User: The site on this Actinomycetota phospholipase combines a largely hydrophobic helix with neighbouring loops and scattered charges. A binder has to cover the nonpolar surface without leaving polar groups buried and unpaired. How does an 81-residue helical minibinder respond to mutation here?

Target sequence: MRRLAASIFAITLLAHLPATRVIATSSITDHSATTPTSASRAVVDGLVFATPLNQFRAARSRAKRTHRWLITTTDGCSAPLVGSSGQSFNFRVACERHDLAYANYSALSRLSLGVDWNPELRAAVDNQFQRDLQESCIRRRHSERLRCDAWTVVFFHAVRIAAGP

Starting binder: SVYEAFEEAFLDEEGRDAGIDFLERKLRRSGNPDAQELLRRVREVRREFRRSGGSSGSISSAAAARLERIREALRRIAARQ

Backbone model:
Amino acid sequence: MRRLAASIFAITLLAHLPATRVIATSSITDHSATTPTSASRAVVDGLVFATPLNQFRAARSRAKRTHRWLITTTDGCSAPLVGSSGQSFNFRVACERHDLAYANYSALSRLSLGVDWNPELRAAVDNQFQRDLQESCIRRRHSERLRCDAWTVVFFHAVRIAAGP
Amino acid sequence: SVYEAFEEAFLDEEGRDAGIDFLERKLRRSGNPDAQELLRRVREVRREFRRSGGSSGSISSAAAARLERIREALRRIAARQ
């Protein structure tokens, strides 16, 4: 009983595509830090989700020096100064991080740079804000902490209902 | 209790003013009905504290009723999350 020689025809049809020279692209790395790229999301993710709150302001300043595209404008919740004894809370740094996240994720999303500013990402940012608010209360004296915690609830729900992306 | 902390949070005039200013700025232009309801209740509380002279250590029954409406608004918001 016979069956069957497999003839191997390796027909290598290399289409005669013009050889595209890969020119060294070191000149592309001369881009100004004023223009975000698809790598810019990692910078924002690091500042928003991976930086301890007490290091945020320093990390933001360092990132701004090398990434001029980074939006760092903030009203810091525009609250009167709160956070010494006799005051309920000081959420300024938490608000600064939250402002940075909203501004930069929405900007990168509009530029189609690997970010979709959608309800899920906004919820992750708002949940980080909640953690930052709570962290801002743990340094307060016990008698002030209950008032501070009540305001964390108010601030968190305010950002949740203010507007979606 | 959360309710007791909430009343004490609003008895602190500086914290109240800062917190209400934040809510005004964040919610004033929101199209979300829950945001406008919360803002309405917060404005009612601010007016009540201004009417009563608001910085004393005890809360009027009118102010307590207003604060309860804010708590209920926040509970409804939280339940929708």
């Amino acid at each position: 009983m016979r069956r069957l020689a497999a003839s191997i025809f390796a027909i290598t049809l290399l289409a005669h595509l013009p050889a595209t020279r890969v020119i060294a692209t070191s000149s592309i790395t001369d881009h100004s830090a004023t223009t975000p790229t698809s790598a810019s999301r990692a910078v924002v993710d690091g500042l928003v989700f991976a930086t301890p709150l007490n290091q945020f302001r320093a990390a933001r300043s360092r990132a701004k020096r090398t990434h001029r595209w980074l939006i760092t404008t903030t009203d810091g919740c525009s609250a009167p100064l709160v956070g010494s004894s006799g005051q309920s809370f000081n959420f300024r740094v938490a608000c600064e991080r939250h402002d940075l996240a909203y501004a930069n994720y929405s900007a990168l999303s509009r530029l189609s740079l690997g970010v979709d500013w959608n309800p899920e990402l906004r919820a992750a940012v708002d949940n980080q804000f909640q953690r930052d608010l709570q962290e801002s209360c743990i340094r307060r004296r016990h008698s002030e902490r209950l008032r501070c915690d009540a305001w964390t609830v108010v601030f968190f729900h305010a950002v949740r209902i203010a507007a979606g992306p | 209790s959360v309710y007791e902390a909430f009343e004490e949070a609003f008895l602190d005039e500086e914290g109240r003013d800062a917190g209400i200013d934040f809510l005004e700025r964040k919610l004033r232009r929101s199209g979300n009905p829950d945001a406008q309801e919360l803002l309405r209740r917060v404005r009612e509380v601010r007016r009540e504290f201004r009417r009563s002279g608001g910085s004393s250590g005890s809360i009027s029954s009118a102010a307590a009723a207003r604060l309860e409406r804010i708590r209920e608004a926040l509970r409804r918001i939280a339940a929708r999350q």

Advisor: The structures and the changes in binding are all computed, and none is confirmed by measurement. Each mutant is compared with the parent sequence, meaning the best design up to that point.

User: Judge the Ala5→Ser mutant: does binding to the target drop?

Advisor: No, predicted binding holds steady, and the parent sequence stays. Ala5, in the binder's first helix, rests against target Leu146, while the more polar serine only grazes Leu146 and Ala150. Some packing elsewhere also disappears, with little apparent cost.

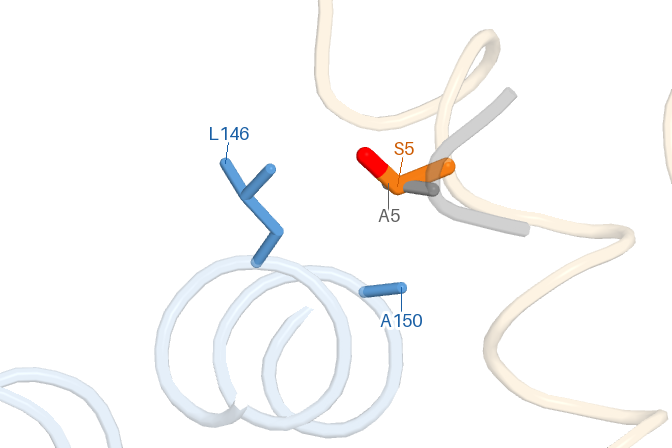
Ala5→Ser, with the old side chain in gray, the new one in orange, and target Leu146 and Ala150 in blue. Here and below, any dashes link polar atoms that lie close in one sampled model; some don't hold up in repeat predictions, and the text doesn't count them.

User: Rate Phe10→Tyr/Phe22→Tyr as positive, negative, or null for affinity.

Advisor: Strongly negative, by prediction. In the first helix, binder Phe10 lies against target Trp151, which tyrosine scarcely reaches. In the second, binder Tyr22 keeps phenylalanine's contacts with target Cys77 and Phe155, while polar contacts elsewhere rearrange. Placing hydroxyls against nonpolar surface may be costly, but neither mutation can be blamed separately.

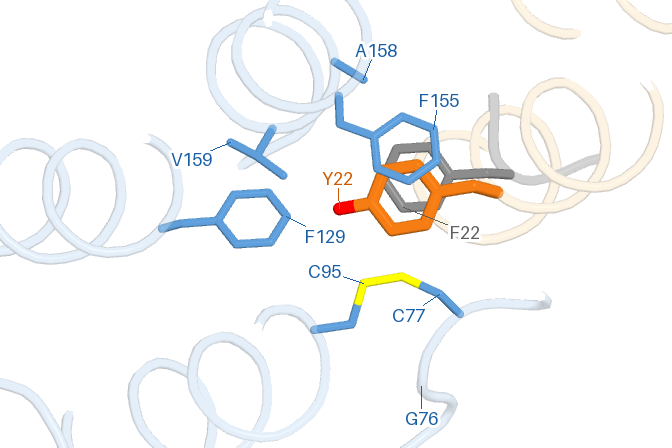
Phe22→Tyr among target Cys77, Cys95, Phe129, Phe155 and Val159.

User: Does binding get worse or better with Glu14→Leu/Phe22→Tyr?

Advisor: Far worse, according to the prediction. Glu14, in the binder's second helix, hydrogen-bonds to target Gln87, which a leucine side chain cannot do. The mutant has no reliable placement on the target, so its contacts are unknown. Binder Tyr22 is a suspect again, though again it comes with another mutation.

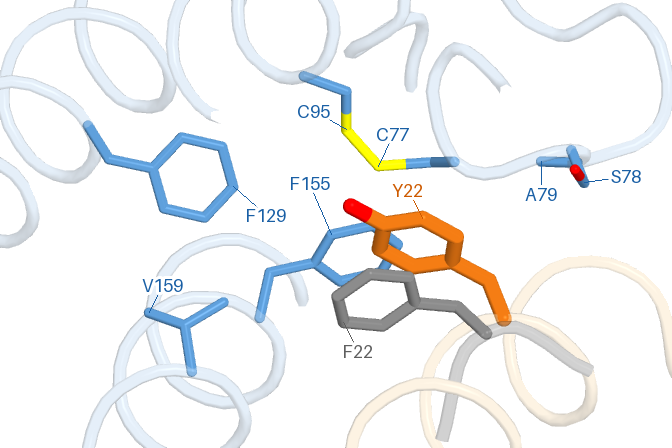
Phe22→Tyr laid onto the earlier design's pose, near target Cys77, Phe129 and Phe155.

User: Does Glu8→Asp/Phe22→Met make the binder stick better?

Advisor: No, it is predicted to bind much worse. Aspartate shortens the first-helix side chain that lies against target Arg147, and methionine replaces the ring beside target Cys77 and Phe155 with a flexible chain. Either could loosen the fit, but no dependable complex emerges to distinguish them.

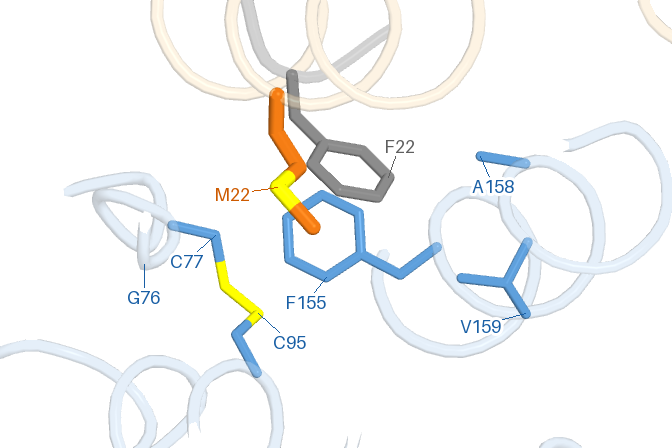
Phe22→Met beside target Cys77, Cys95, Phe155 and Val159.

User: True or false: with Gly15→Pro/Leu38→Ile, the binder no longer binds as well as the parent sequence.

Advisor: True, it is expected to bind far less well. Gly15, early in the binder's second helix, lightly touches target Ser88, Phe89 and Trp151, and Leu38 in its third helix brushes target Ile161. The mutant's position is uncertain. Proline restricts the backbone and isoleucine suits helices less than leucine, so either could contribute.

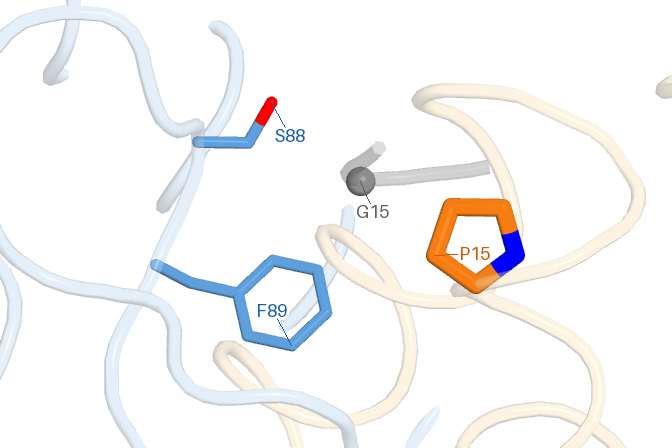
Gly15→Pro laid onto the earlier design's pose, beside target Ser88 and Phe89.

User: Judge Leu23→Val: does binding drop?

Advisor: No, predicted binding climbs, and this mutant becomes the parent sequence. Leu23, in the binder's second helix, presses against target Val154, whereas valine only skims Val154 and Ala158. Neighbouring binder Phe22 gains packing against target Val159, although other contacts go, including binder Glu14's hydrogen bond to target Gln87. The smaller side chain may let the adjacent ring settle more closely.

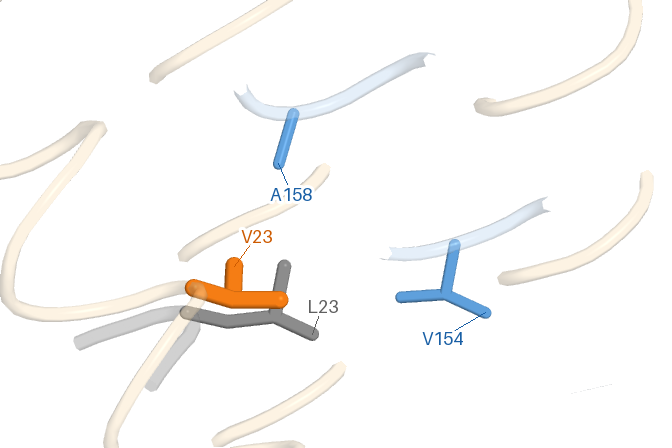
Leu23→Val facing target Val154 and Ala158.

User: Is Glu8→Ile positive, negative, or null for affinity?

Advisor: Null, most likely, on the computed result, so glutamate stays. Binder Ile8 extends the contact from target Arg147 to Leu146 and Ala150 as well. Elsewhere, target Trp151 gains binder Ile20 as a partner but loses binder Phe10. Such exchanges may cancel out.

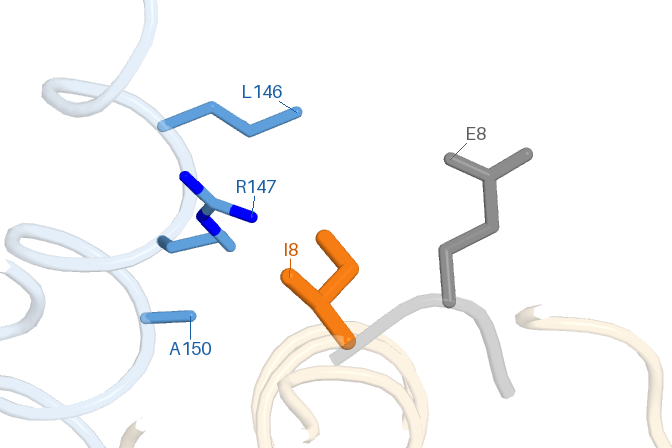
Glu8→Ile with the old binder laid onto the new pose, near target Leu146, Arg147 and Ala150.

User: With Gly15→Pro alone, is binding worse or better?

Advisor: Much worse in the prediction. Binder Gly15 sits just within reach of target Phe89 and Trp151, and the proline mutant cannot be placed with confidence. Proline is therefore enough to cause a large loss by itself, perhaps because its ring distorts the start of the helix where it approaches the target.

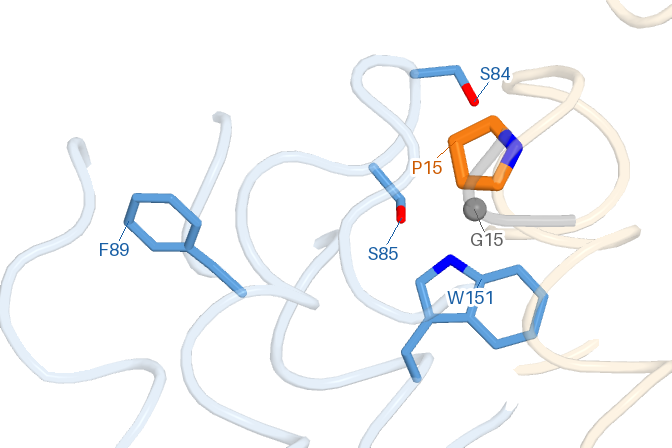
Gly15→Pro near target Ser84, Ser85, Phe89 and Trp151.

User: Does Ala5→Val/Gly19→Val improve the binder's hold on the target?

Advisor: No, modelled binding becomes far worse. Binder Ala5 contacts target Leu146, and Gly19 in the binder's second helix lies close to target Phe89, Trp151 and Phe155. A branched side chain might crowd those rings, but with paired mutations and no trustworthy bound structure, that remains an inference.

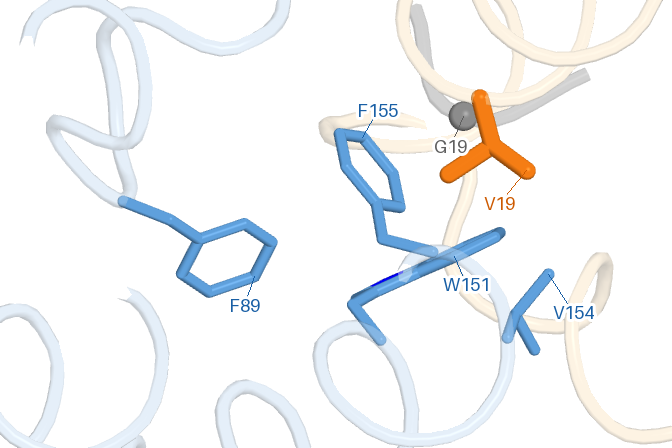
Gly19→Val facing target Phe89, Trp151, Val154 and Phe155.

User: True or false: Phe22→Asp binds less well than the parent sequence.

Advisor: True, and the predicted loss is large. Binder Phe22 nestles among target Cys77, Phe129, Phe155, Ala158 and Val159, while the mutant finds no convincing position. Aspartate probably underfills this hydrophobic pocket and pays heavily to remove water from its charge. A preference for a nonpolar ring would also fit the tyrosine and methionine mutants.

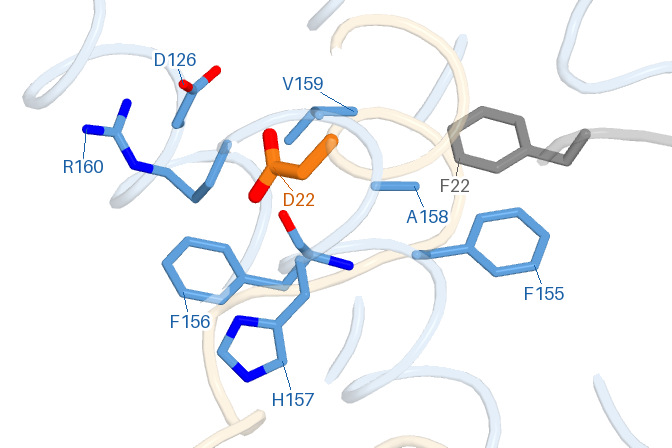
Phe22→Asp laid onto the earlier design's pose, near target Phe155, Ala158 and Val159.

User: Judge Asp12→Thr: does binding fall?

Advisor: Yes, computed binding falls sharply. Asp12, in the loop between the binder's first two helices, hydrogen-bonds to target Ser88. Threonine removes the charge and branches close to the backbone, which might disturb the turn. No reliable complex is available to settle the cause.

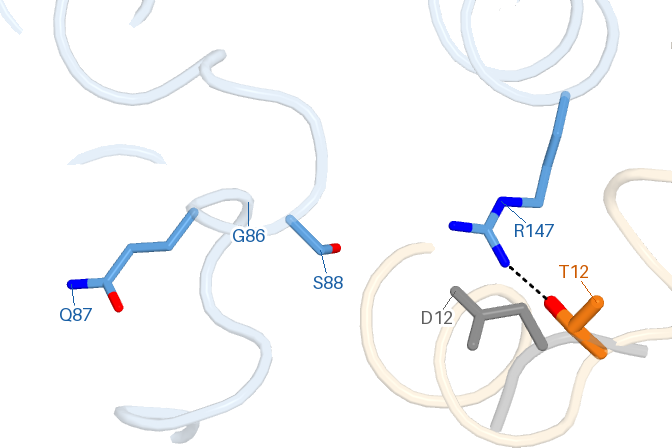
Asp12→Thr near target Gly86, Gln87, Ser88 and Arg147.

User: Rate Asn32→Ile for affinity: positive, negative, or null?

Advisor: Negative, by a wide predicted margin. Asn32, in the loop before the binder's third helix, leans on target Ile161, and the mutant's contacts cannot be assigned. Isoleucine might seem a natural partner for that residue, but its branching near the backbone may suit the loop poorly.

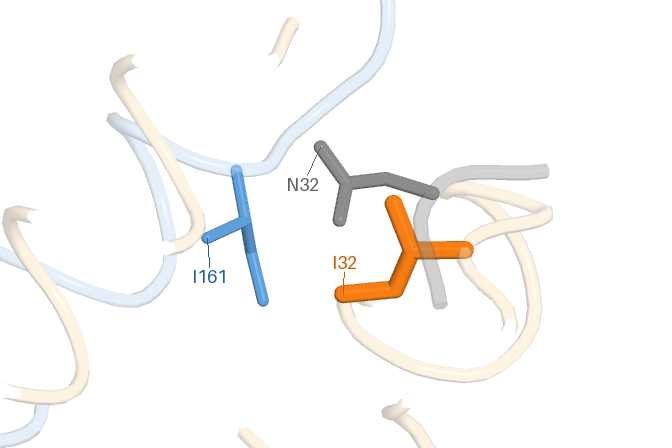
Asn32→Ile beside target Ile161.

User: Does Ala18→Tyr/Ala35→Trp make binding worse or better?

Advisor: The prediction is far worse. Ala18 in the binder's second helix grazes target Phe89, and Ala35 in its third sits against target Ile161. Large rings may not fit where methyl groups did. The mutant has no well-defined binding position, and the two effects cannot be separated.

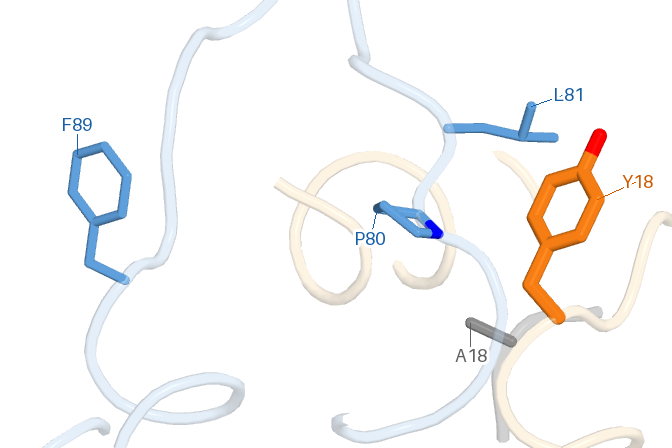
Ala18→Tyr near target Pro80, Leu81 and Phe89.

User: Does the binder stick better with Gly15→Asn/Ala73→Leu?

Advisor: Yes, predicted binding improves, and both mutations join Val23 in the parent sequence. Where glycine only brushes target Phe89 and Trp151, binder Asn15 fits against target Leu81 and Trp151 and hydrogen-bonds to the backbone of target Val82. Binder Glu14 also gains contact with that valine, while binder Asp12 loses its hydrogen bond to target Ser88. Position 73, in the binder's fourth helix, has no lasting target contact before or after. The contacts point to Asn15, but an indirect contribution from Leu73 cannot be excluded.

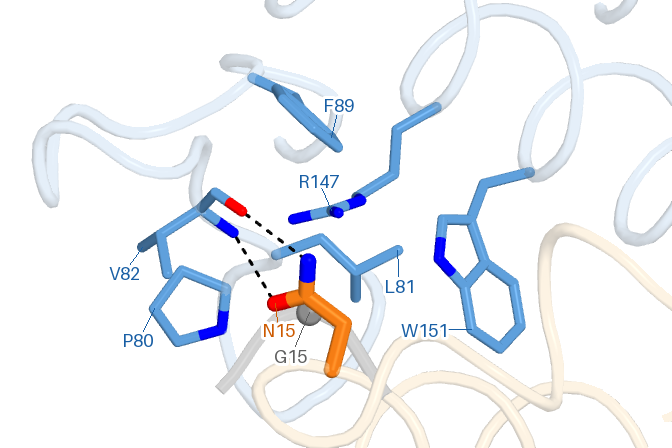
Gly15→Asn among target Leu81, Val82, Phe89 and Trp151.

User: True or false: Tyr3→Phe/Asn32→Tyr no longer binds as well as the parent sequence.

Advisor: False, it is expected to bind about as well, and the parent sequence stays. Position 3, in the binder's first helix, makes no consistent target contact with either ring. Binder Asn32 hydrogen-bonds to the backbone of target Ile161 and touches target Gly164. Tyrosine gives up that bond and lies along target Ala163, Gly164 and Pro165, which may compensate.

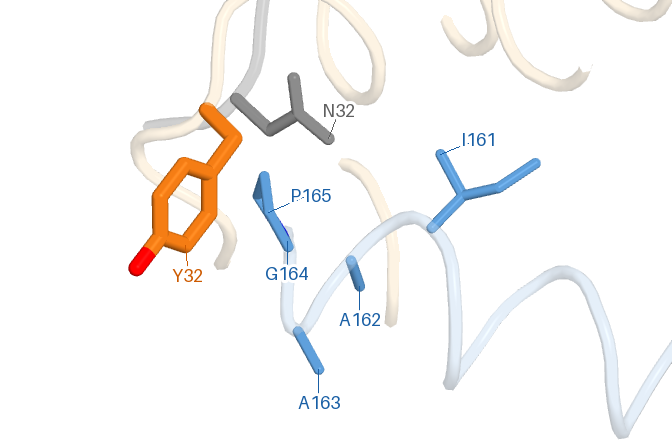
Asn32→Tyr alongside target Ile161, Ala163, Gly164 and Pro165.

User: Judge Asn32→Tyr by itself: does binding drop?

Advisor: No, it holds steady in the prediction, and the mutation is not carried forward. Tyrosine again trades the hydrogen bond for packing, here against target Gly164 and Pro165. Since this position accepts tyrosine, isoleucine's problem seems more likely to be its shape than its size or the missing amide.

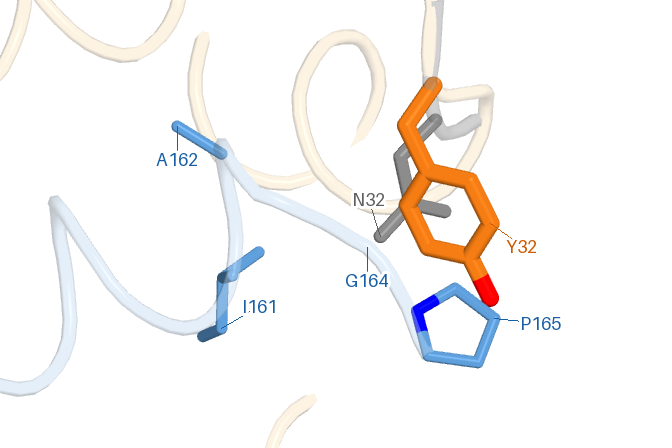
Asn32→Tyr beside target Ile161, Ala162, Gly164 and Pro165.

User: Which design comes out best overall?

Advisor: The one carrying Gly15→Asn/Leu23→Val/Ala73→Leu. It is predicted to bind far better than the starting binder, with a confidently modelled interface.

Final binder: SVYEAFEEAFLDEENRDAGIDFVERKLRRSGNPDAQELLRRVREVRREFRRSGGSSGSISSAAAARLERIRELLRRIAARQ

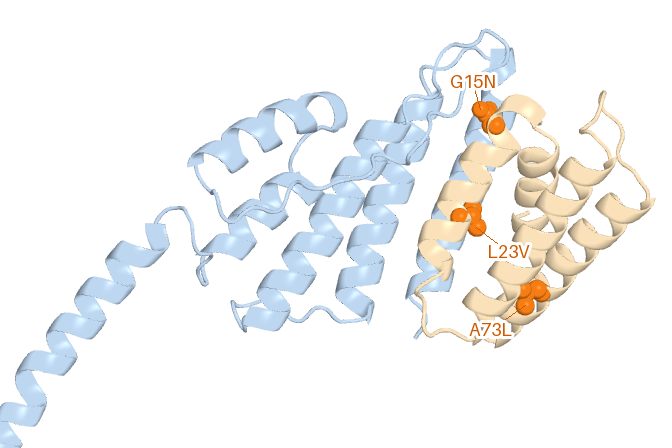
The whole final complex, with the target in pale blue, the binder in pale orange, and the side chains that differ from the start as orange spheres.

User: What does this target want from a binder?

Advisor: The predictions favor a hydrophobic centre, with binder Phe22 among target Cys77, Cys95, Phe129, Phe155 and Val159, and valine rather than leucine beside it at binder position 23. Binder Phe6, Ala9 and Phe10 cover the target helix around Trp151 and Val154, while binder Ala35, Leu38 and Ile77 gather around target Ile161.

Around that centre, they favor polar groups with partners. Binder Asp12, Arg25 and Lys26 form salt bridges with target Arg147, Asp75 and Asp99, respectively. Binder Asn15, favored together with Leu73, hydrogen-bonds to the target backbone, as do binder Ser30 and Asn32. Serine at binder position 5, isoleucine at 8 and tyrosine at 32 are tolerated without a predicted gain.

The clearest things to avoid in the binder are threonine at 12, proline at 15, aspartate at 22 and isoleucine at 32. On the weaker evidence of paired mutations, the predictions also favor phenylalanine over tyrosine or methionine at 22, and small residues at 18, 19 and 35.